Engineer: The target is a DUF4376 domain-containing protein from Methylobacterium: MTIYALFDKDGRPKGFMPSEIFGERMIDGKPNPKLPDGVVEIAREHWQALLSSDTKVWNGKTVVDRVIVPDQGSLLSRAKEVRWEKETGGITVFGVPFSSDDRSKTLILGAQLLCQQDPNHSEDWWAADGTSHHVDATMIGTIAKAIAGHVSRCFQIFGTVQAGITAGTIKTYAEIDQAFDALSAE

The starting nanobody, numbered sequentially along its chain, is: EVQLVESGGGLVQAGGSLRLSCAASGRTDSIYIVGWFRQAPGKERTFVARIISSDGSTYYADSVKGRFTISRDNAKNTVYLQMNSLKPEDTAIYYCAAALVGSGPLKYAYWGQGTQVTVSS

Analyst: All structures and binding effects here are predictions, not measurements.

Engineer: The first trial is A99L/L100G/P105M. True or false: this variant binds less tightly than the starting nanobody.

Analyst: False; it is predicted to bind more tightly, and it becomes the parent sequence. In CDR3, Leu99 reaches target Leu51, where alanine had no steady contact. Met105 keeps proline's contacts with target Gly15 and Met17 and adds Lys14. Binder position 100 has no steady partner before or after. The longer hydrophobic side chains plausibly cover more surface, though no single mutation can take the credit.

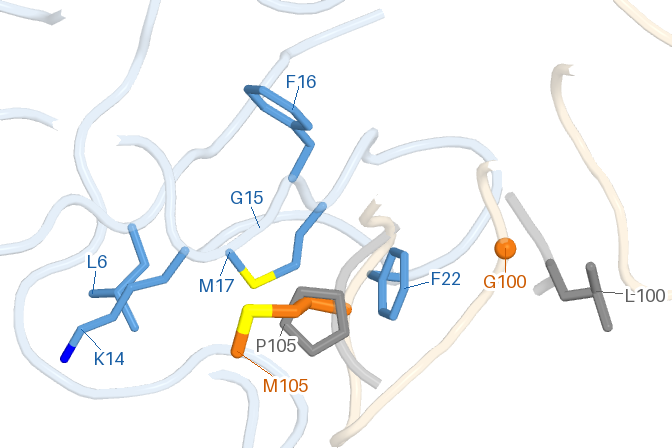
P105M and L100G near target Lys14, Gly15 and Met17, with old side chains gray, new ones orange and target residues blue. The close-ups each come from a single predicted structure, whose polar contacts are dashed; the text follows the consensus of the predictions, so the two can differ.

Engineer: Does Y59L/L99E undermine what the parent sequence already does well?

Analyst: Yes, predicted binding falls sharply. In the parent, CDR2 Tyr59 rests against target Ser52, and binder Leu99 against target Leu51. The variant has no reliable pose, so its contacts are unknown. Placing a charged glutamate beside a leucine could be costly, but so could losing the tyrosine ring.

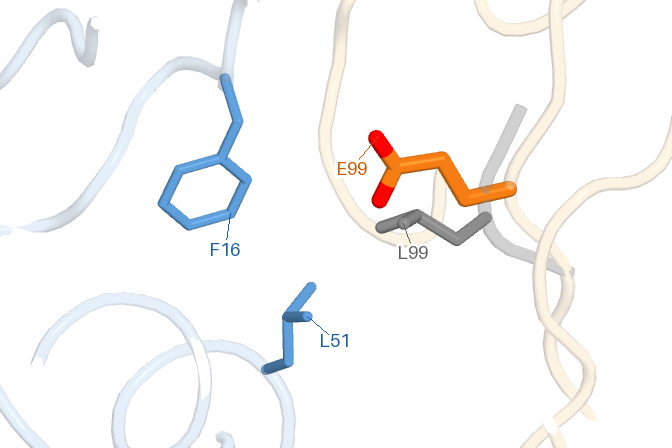
L99E overlaid on the parent's pose, with target Phe16 and Leu51.

Engineer: Does Y59I/L99F/L106R do anything to binding at all?

Analyst: Yes, it greatly weakens predicted binding, and the nanobody cannot be placed with confidence. The parent's CDR3 Leu106 forms a backbone-to-backbone hydrogen bond with target Phe16, on a strand, and packs against that residue and Pro18. Arginine may suit this nonpolar patch poorly, although binder positions 59 and 99 change shape too.

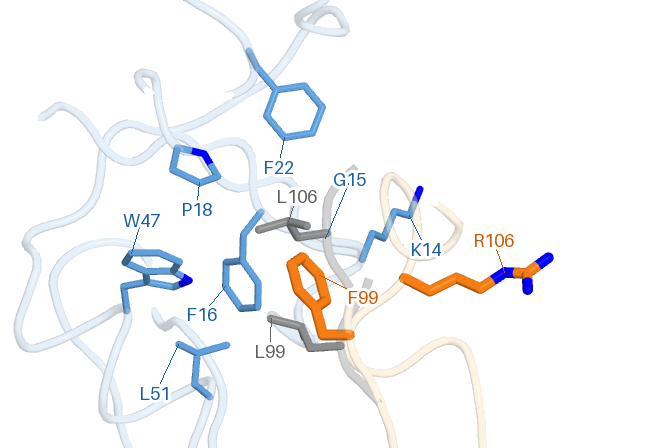
L106R and L99F overlaid on the parent's pose, with target Phe16, Pro18 and Leu51.

Engineer: Should V101I/Y108H be avoided?

Analyst: No, it boosts predicted binding and becomes the parent sequence. CDR3 Val101 only grazed target Phe22, while the larger isoleucine packs against target Ile21. Binder His108 loses tyrosine's hydrogen bond to the target's Leu51 backbone. The pose shifts, giving CDR1 Tyr32 contacts with target Pro18 and Glu20 at the cost of the framework salt bridges from Glu44 and Arg45. Which mutation drives the gain is unresolved.

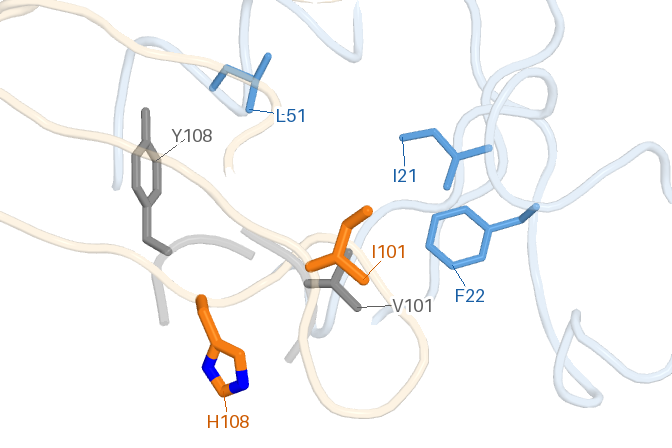
V101I and Y108H with target Ile21, Phe22 and Leu51.

Engineer: True or false: the R50G/G104N/L106P variant binds less tightly than the parent sequence.

Analyst: True, far less tightly by prediction, with no dependable pose. The parent's CDR2 Arg50 hydrogen-bonds to Gln48 and Ser52 on a target helix, which a side-chain-free glycine cannot reproduce. Proline at binder position 106 lacks an amide hydrogen and could disrupt the backbone pairing with target Phe16. Asparagine also adds bulk at CDR3 position 104, so there are several possible causes.

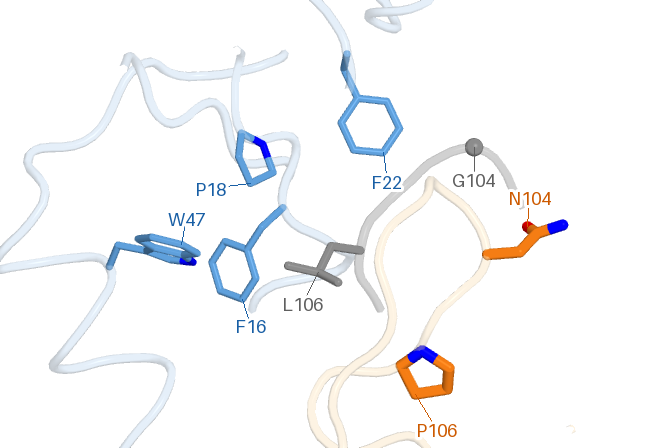
L106P and G104N overlaid on the parent's pose, with target Phe16, Pro18 and Phe22.

Engineer: Does Y59F/L99A/L106F undermine the parent's hold on the target?

Analyst: Yes, severely in the prediction, and no convincing complex emerges. Binder Tyr59, now against target Gln48, loses its hydroxyl, and binder Leu99, lightly touching target Phe16 and Leu51, is shortened. Phenylalanine keeps binder position 106 hydrophobic, so shape may matter there as well, though the other mutations could explain the loss.

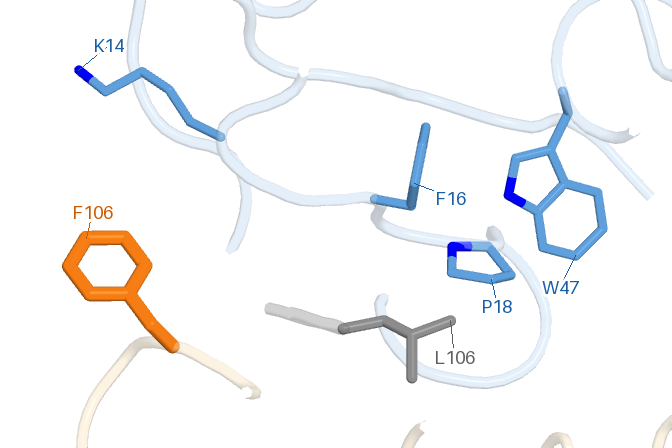
L106F overlaid on the parent's pose, with target Phe16, Pro18 and Trp47.

Engineer: Does Y32T/Y59F have any effect on binding?

Analyst: Yes, computed binding is much weaker, and the pose is uncertain. The parent's Tyr32 lies against target Pro18, Glu20, Ile21 and Trp47, and hydrogen-bonds to that glutamate. Threonine is probably too short to span this surface. Y59F is present again, however, and may share the blame.

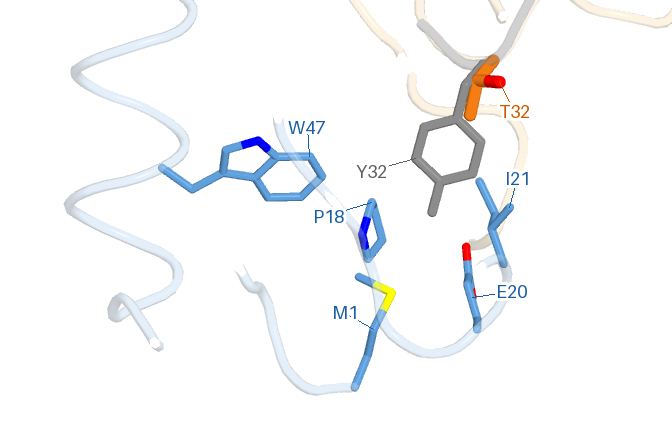
Y32T overlaid on the parent's pose, with target Pro18, Glu20, Ile21 and Trp47.

Engineer: Is R50Y/I101Y one to avoid?

Analyst: Yes, predicted binding drops steeply. Binder Tyr50 packs against target Gln48 but makes none of arginine's hydrogen bonds. Binder Tyr101 reaches both Ile21 and Phe22 of the target, yet the nanobody's Tyr32, Ile33 and Phe47 lose their packing on target Trp47, Leu51 and Ser52, respectively. The new aromatic contacts apparently cannot make up for a disturbed fit along the helix.

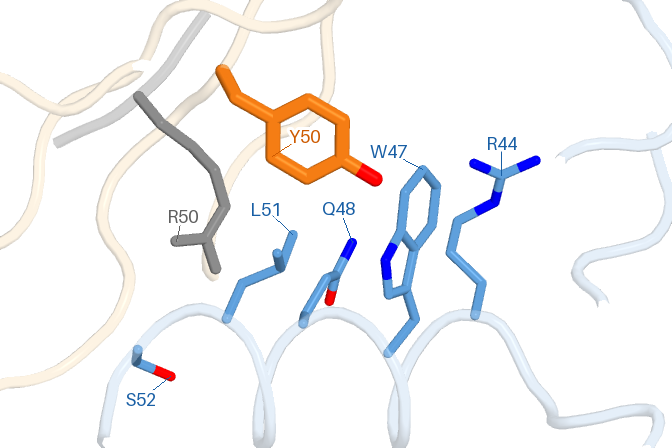
R50Y with target Trp47, Gln48, Leu51 and Ser52.

Engineer: True or false: I52V/K107E binds less tightly than the parent sequence.

Analyst: True, and the predicted loss is large. The local contacts explain little: CDR2 position 52 loses a faint touch on target Trp47, and CDR3 position 107 still only brushes target Lys14 and Gly15, so the glutamate gains no salt bridge. Elsewhere, binder Tyr32, Ile33 and Ile101 each lose a packing contact, suggesting an indirect effect on the loops.

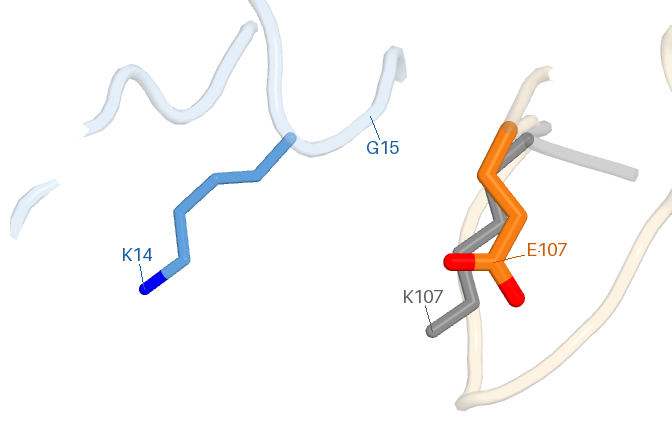
K107E with target Lys14 and Gly15.

Engineer: Does S54A/Y59D/G104D undermine what the parent does well?

Analyst: Yes, modelled binding is far poorer, with no trustworthy placement. Alanine cannot keep the hydrogen bond from CDR2 Ser54 to target Glu20. One aspartate replaces the ring resting on target Gln48, and the other replaces a glycine close to target Met17 and Phe22, where shedding water from a charge would probably be expensive.

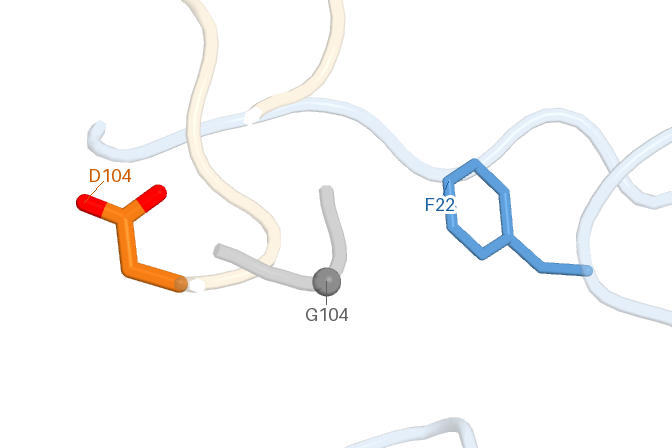
G104D overlaid on the parent's pose, with target Phe22.

Engineer: Does Y32G/S54N/I101Y change binding at all?

Analyst: Yes, it is predicted to weaken it greatly. Binder Gly32 retains just a trace of contact with target Ile21, and binder Asn54 loses serine's hydrogen bond to target Glu20. Tyr101 in CDR3 settles on target Phe22 instead of Ile21. The pose also moves, so binder Arg50 loses a hydrogen bond to target Gln48 and approaches target Arg44, where like charges may repel.

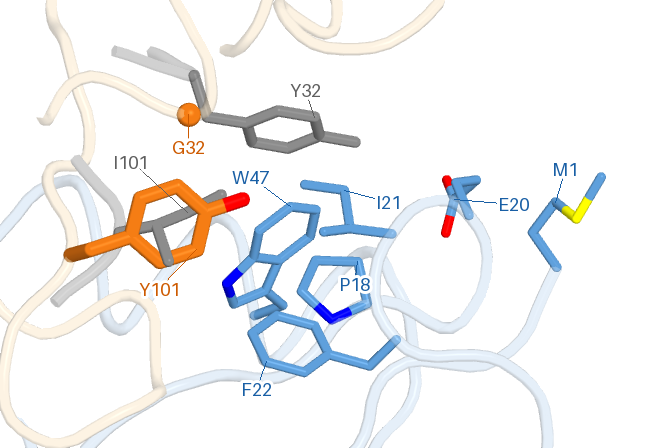
Y32G and I101Y with target Pro18, Glu20, Ile21 and Phe22.

Engineer: Should I52S/K107R/H108Y be avoided?

Analyst: No, it improves predicted binding and becomes the parent sequence. The binder's restored Tyr108 packs against target Leu51 and hydrogen-bonds to its backbone, which the shorter histidine did not. Binder Ser52 has no steady contact, and Arg107, like the lysine before it, only skims target Lys14 and Gly15. The pose shifts: framework Glu44 and Arg45 regain salt bridges to target Arg66 and Asp54, while binder Tyr32 leaves target Pro18 and Glu20. The restored tyrosine is a plausible contributor, but it is not isolated.

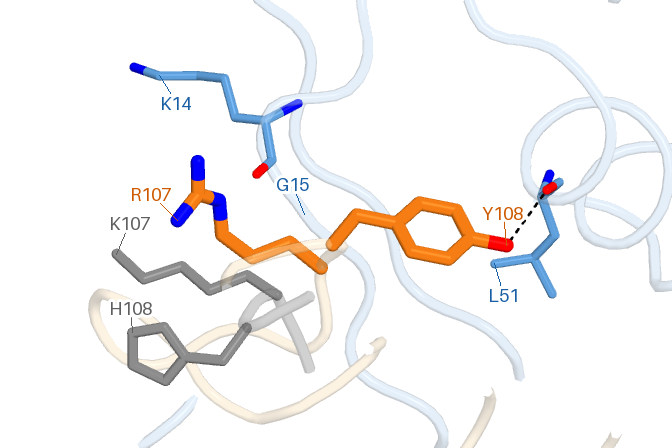
K107R and H108Y with target Lys14, Gly15 and Leu51.

Engineer: True or false: the L99T/I101V variant binds less tightly than this parent.

Analyst: True, it is expected to bind far less tightly. Binder Thr99 loses leucine's packing on target Leu51, whereas valine at 101 still meets target Phe22, as isoleucine does in this parent. That points tentatively to position 99. Framework Phe37 also loses target Asp54, and binder Tyr32 regains target Glu20 without rescuing the design.

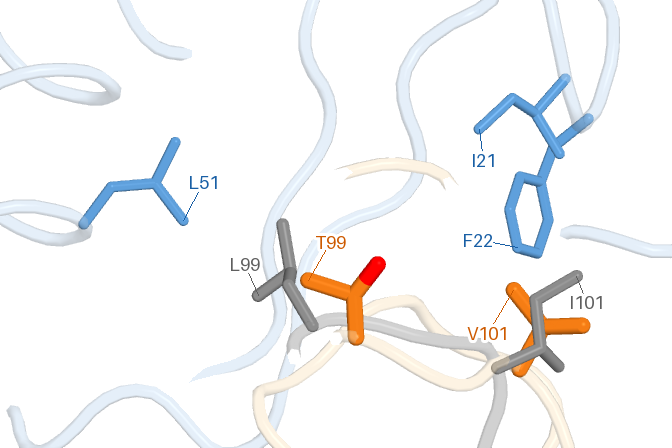
I101V and L99T with target Ile21, Phe22 and Leu51.

Engineer: Does L99T/G104L undermine the parent's interface?

Analyst: Yes, predicted binding is much worse, and this time there is no credible pose. Threonine again replaces the leucine resting on target Leu51. Binder Gly104 sits at the edge of target Met17 and Phe22, and even a hydrophobic replacement fails to compensate. Perhaps the loop needs glycine's small size or flexibility.

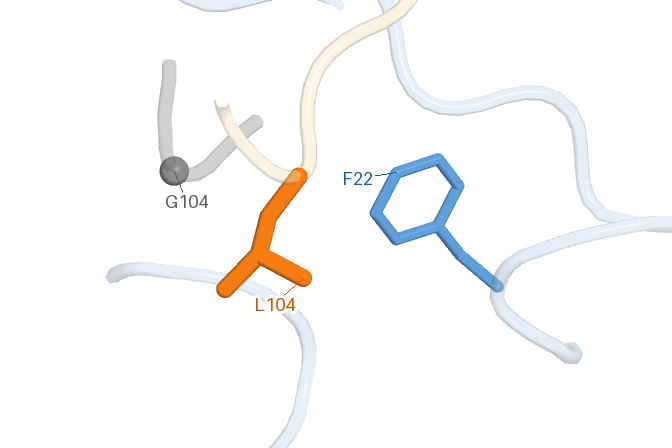
G104L with target Phe22.

Engineer: Does G104R/L106Q/R107W do anything to binding?

Analyst: Yes, it sharply weakens computed binding and leaves the pose unresolved. Polar glutamine replaces the leucine lying on target Phe16 and Pro18, arginine replaces the loop's glycine, and tryptophan enters beside target Lys14 and Gly15. Together they may keep CDR3 from lying along the target strand.

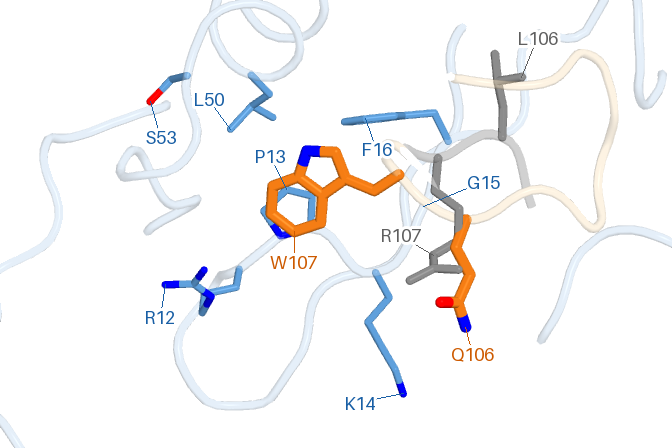
R107W and L106Q overlaid on the parent's pose, with target Lys14, Gly15 and Phe16.

Engineer: Should a designer avoid R50L/M105F?

Analyst: Yes, predicted binding falls a long way, with no reliable arrangement to inspect. Leucine cannot supply arginine's hydrogen bonds to target Gln48 and Ser52. The parent's flexible Met105 fits against target Leu6, Lys14, Gly15 and Met17, where a rigid ring might not. Either mutation could be responsible.

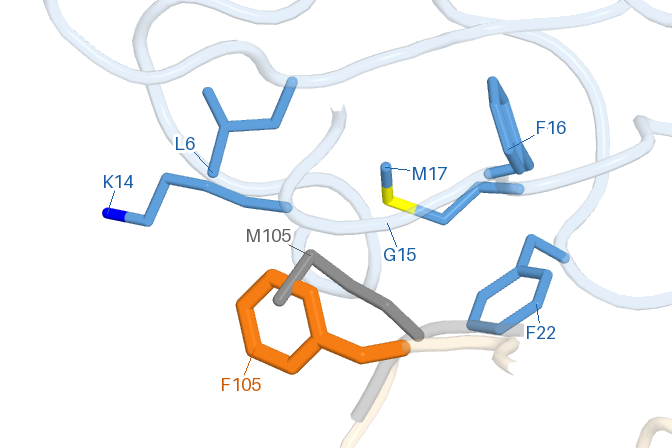
M105F with target Leu6, Lys14, Gly15 and Met17.

Engineer: Which design comes out best overall?

Analyst: The one from trial 12, which differs from the start by I52S/A99L/L100G/V101I/P105M/K107R. Its predicted binding is far better than the starting nanobody's, with moderate confidence in the interface. Its sequence is: EVQLVESGGGLVQAGGSLRLSCAASGRTDSIYIVGWFRQAPGKERTFVARISSSDGSTYYADSVKGRFTISRDNAKNTVYLQMNSLKPEDTAIYYCAALGIGSGMLRYAYWGQGTQVTVSS

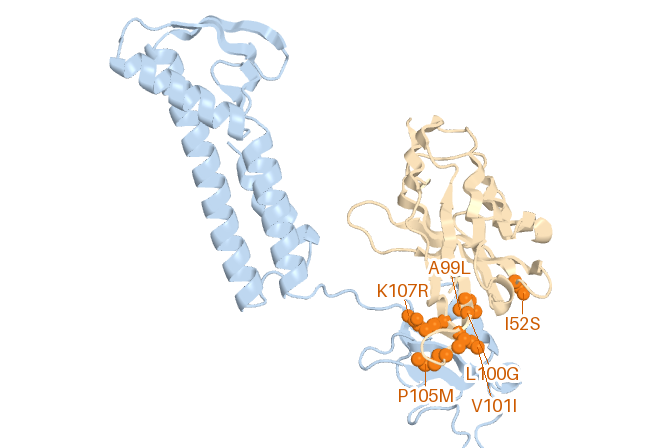
The whole final complex, with the target pale blue, the binder pale orange and side chains that differ from the start as orange spheres.

Engineer: What does this target want from a binder?

Analyst: The predictions favor a hydrophobic CDR3: Leu106 paired with target Phe16, flexible Met105 along the same strand, Leu99 against target Leu51, and Ile101 by target Ile21 or Phe22. At the target helix, they favor binder Arg50 hydrogen-bonding to target Gln48 and Ser52, and the best design adds Tyr108 reaching the target's Leu51 backbone. Framework Glu44 and Arg45 provide complementary charges, while framework Phe37 and Phe47 add packing.

They also favor keeping the binder's Tyr32, Tyr59 and Gly104. On the binder, they argue against shrinking position 32, replacing Arg50 or Leu106, putting polar residues at 99 or tyrosine at 101, and reversing the charge at 107. Every trial combines mutations, so each of these preferences remains an inference.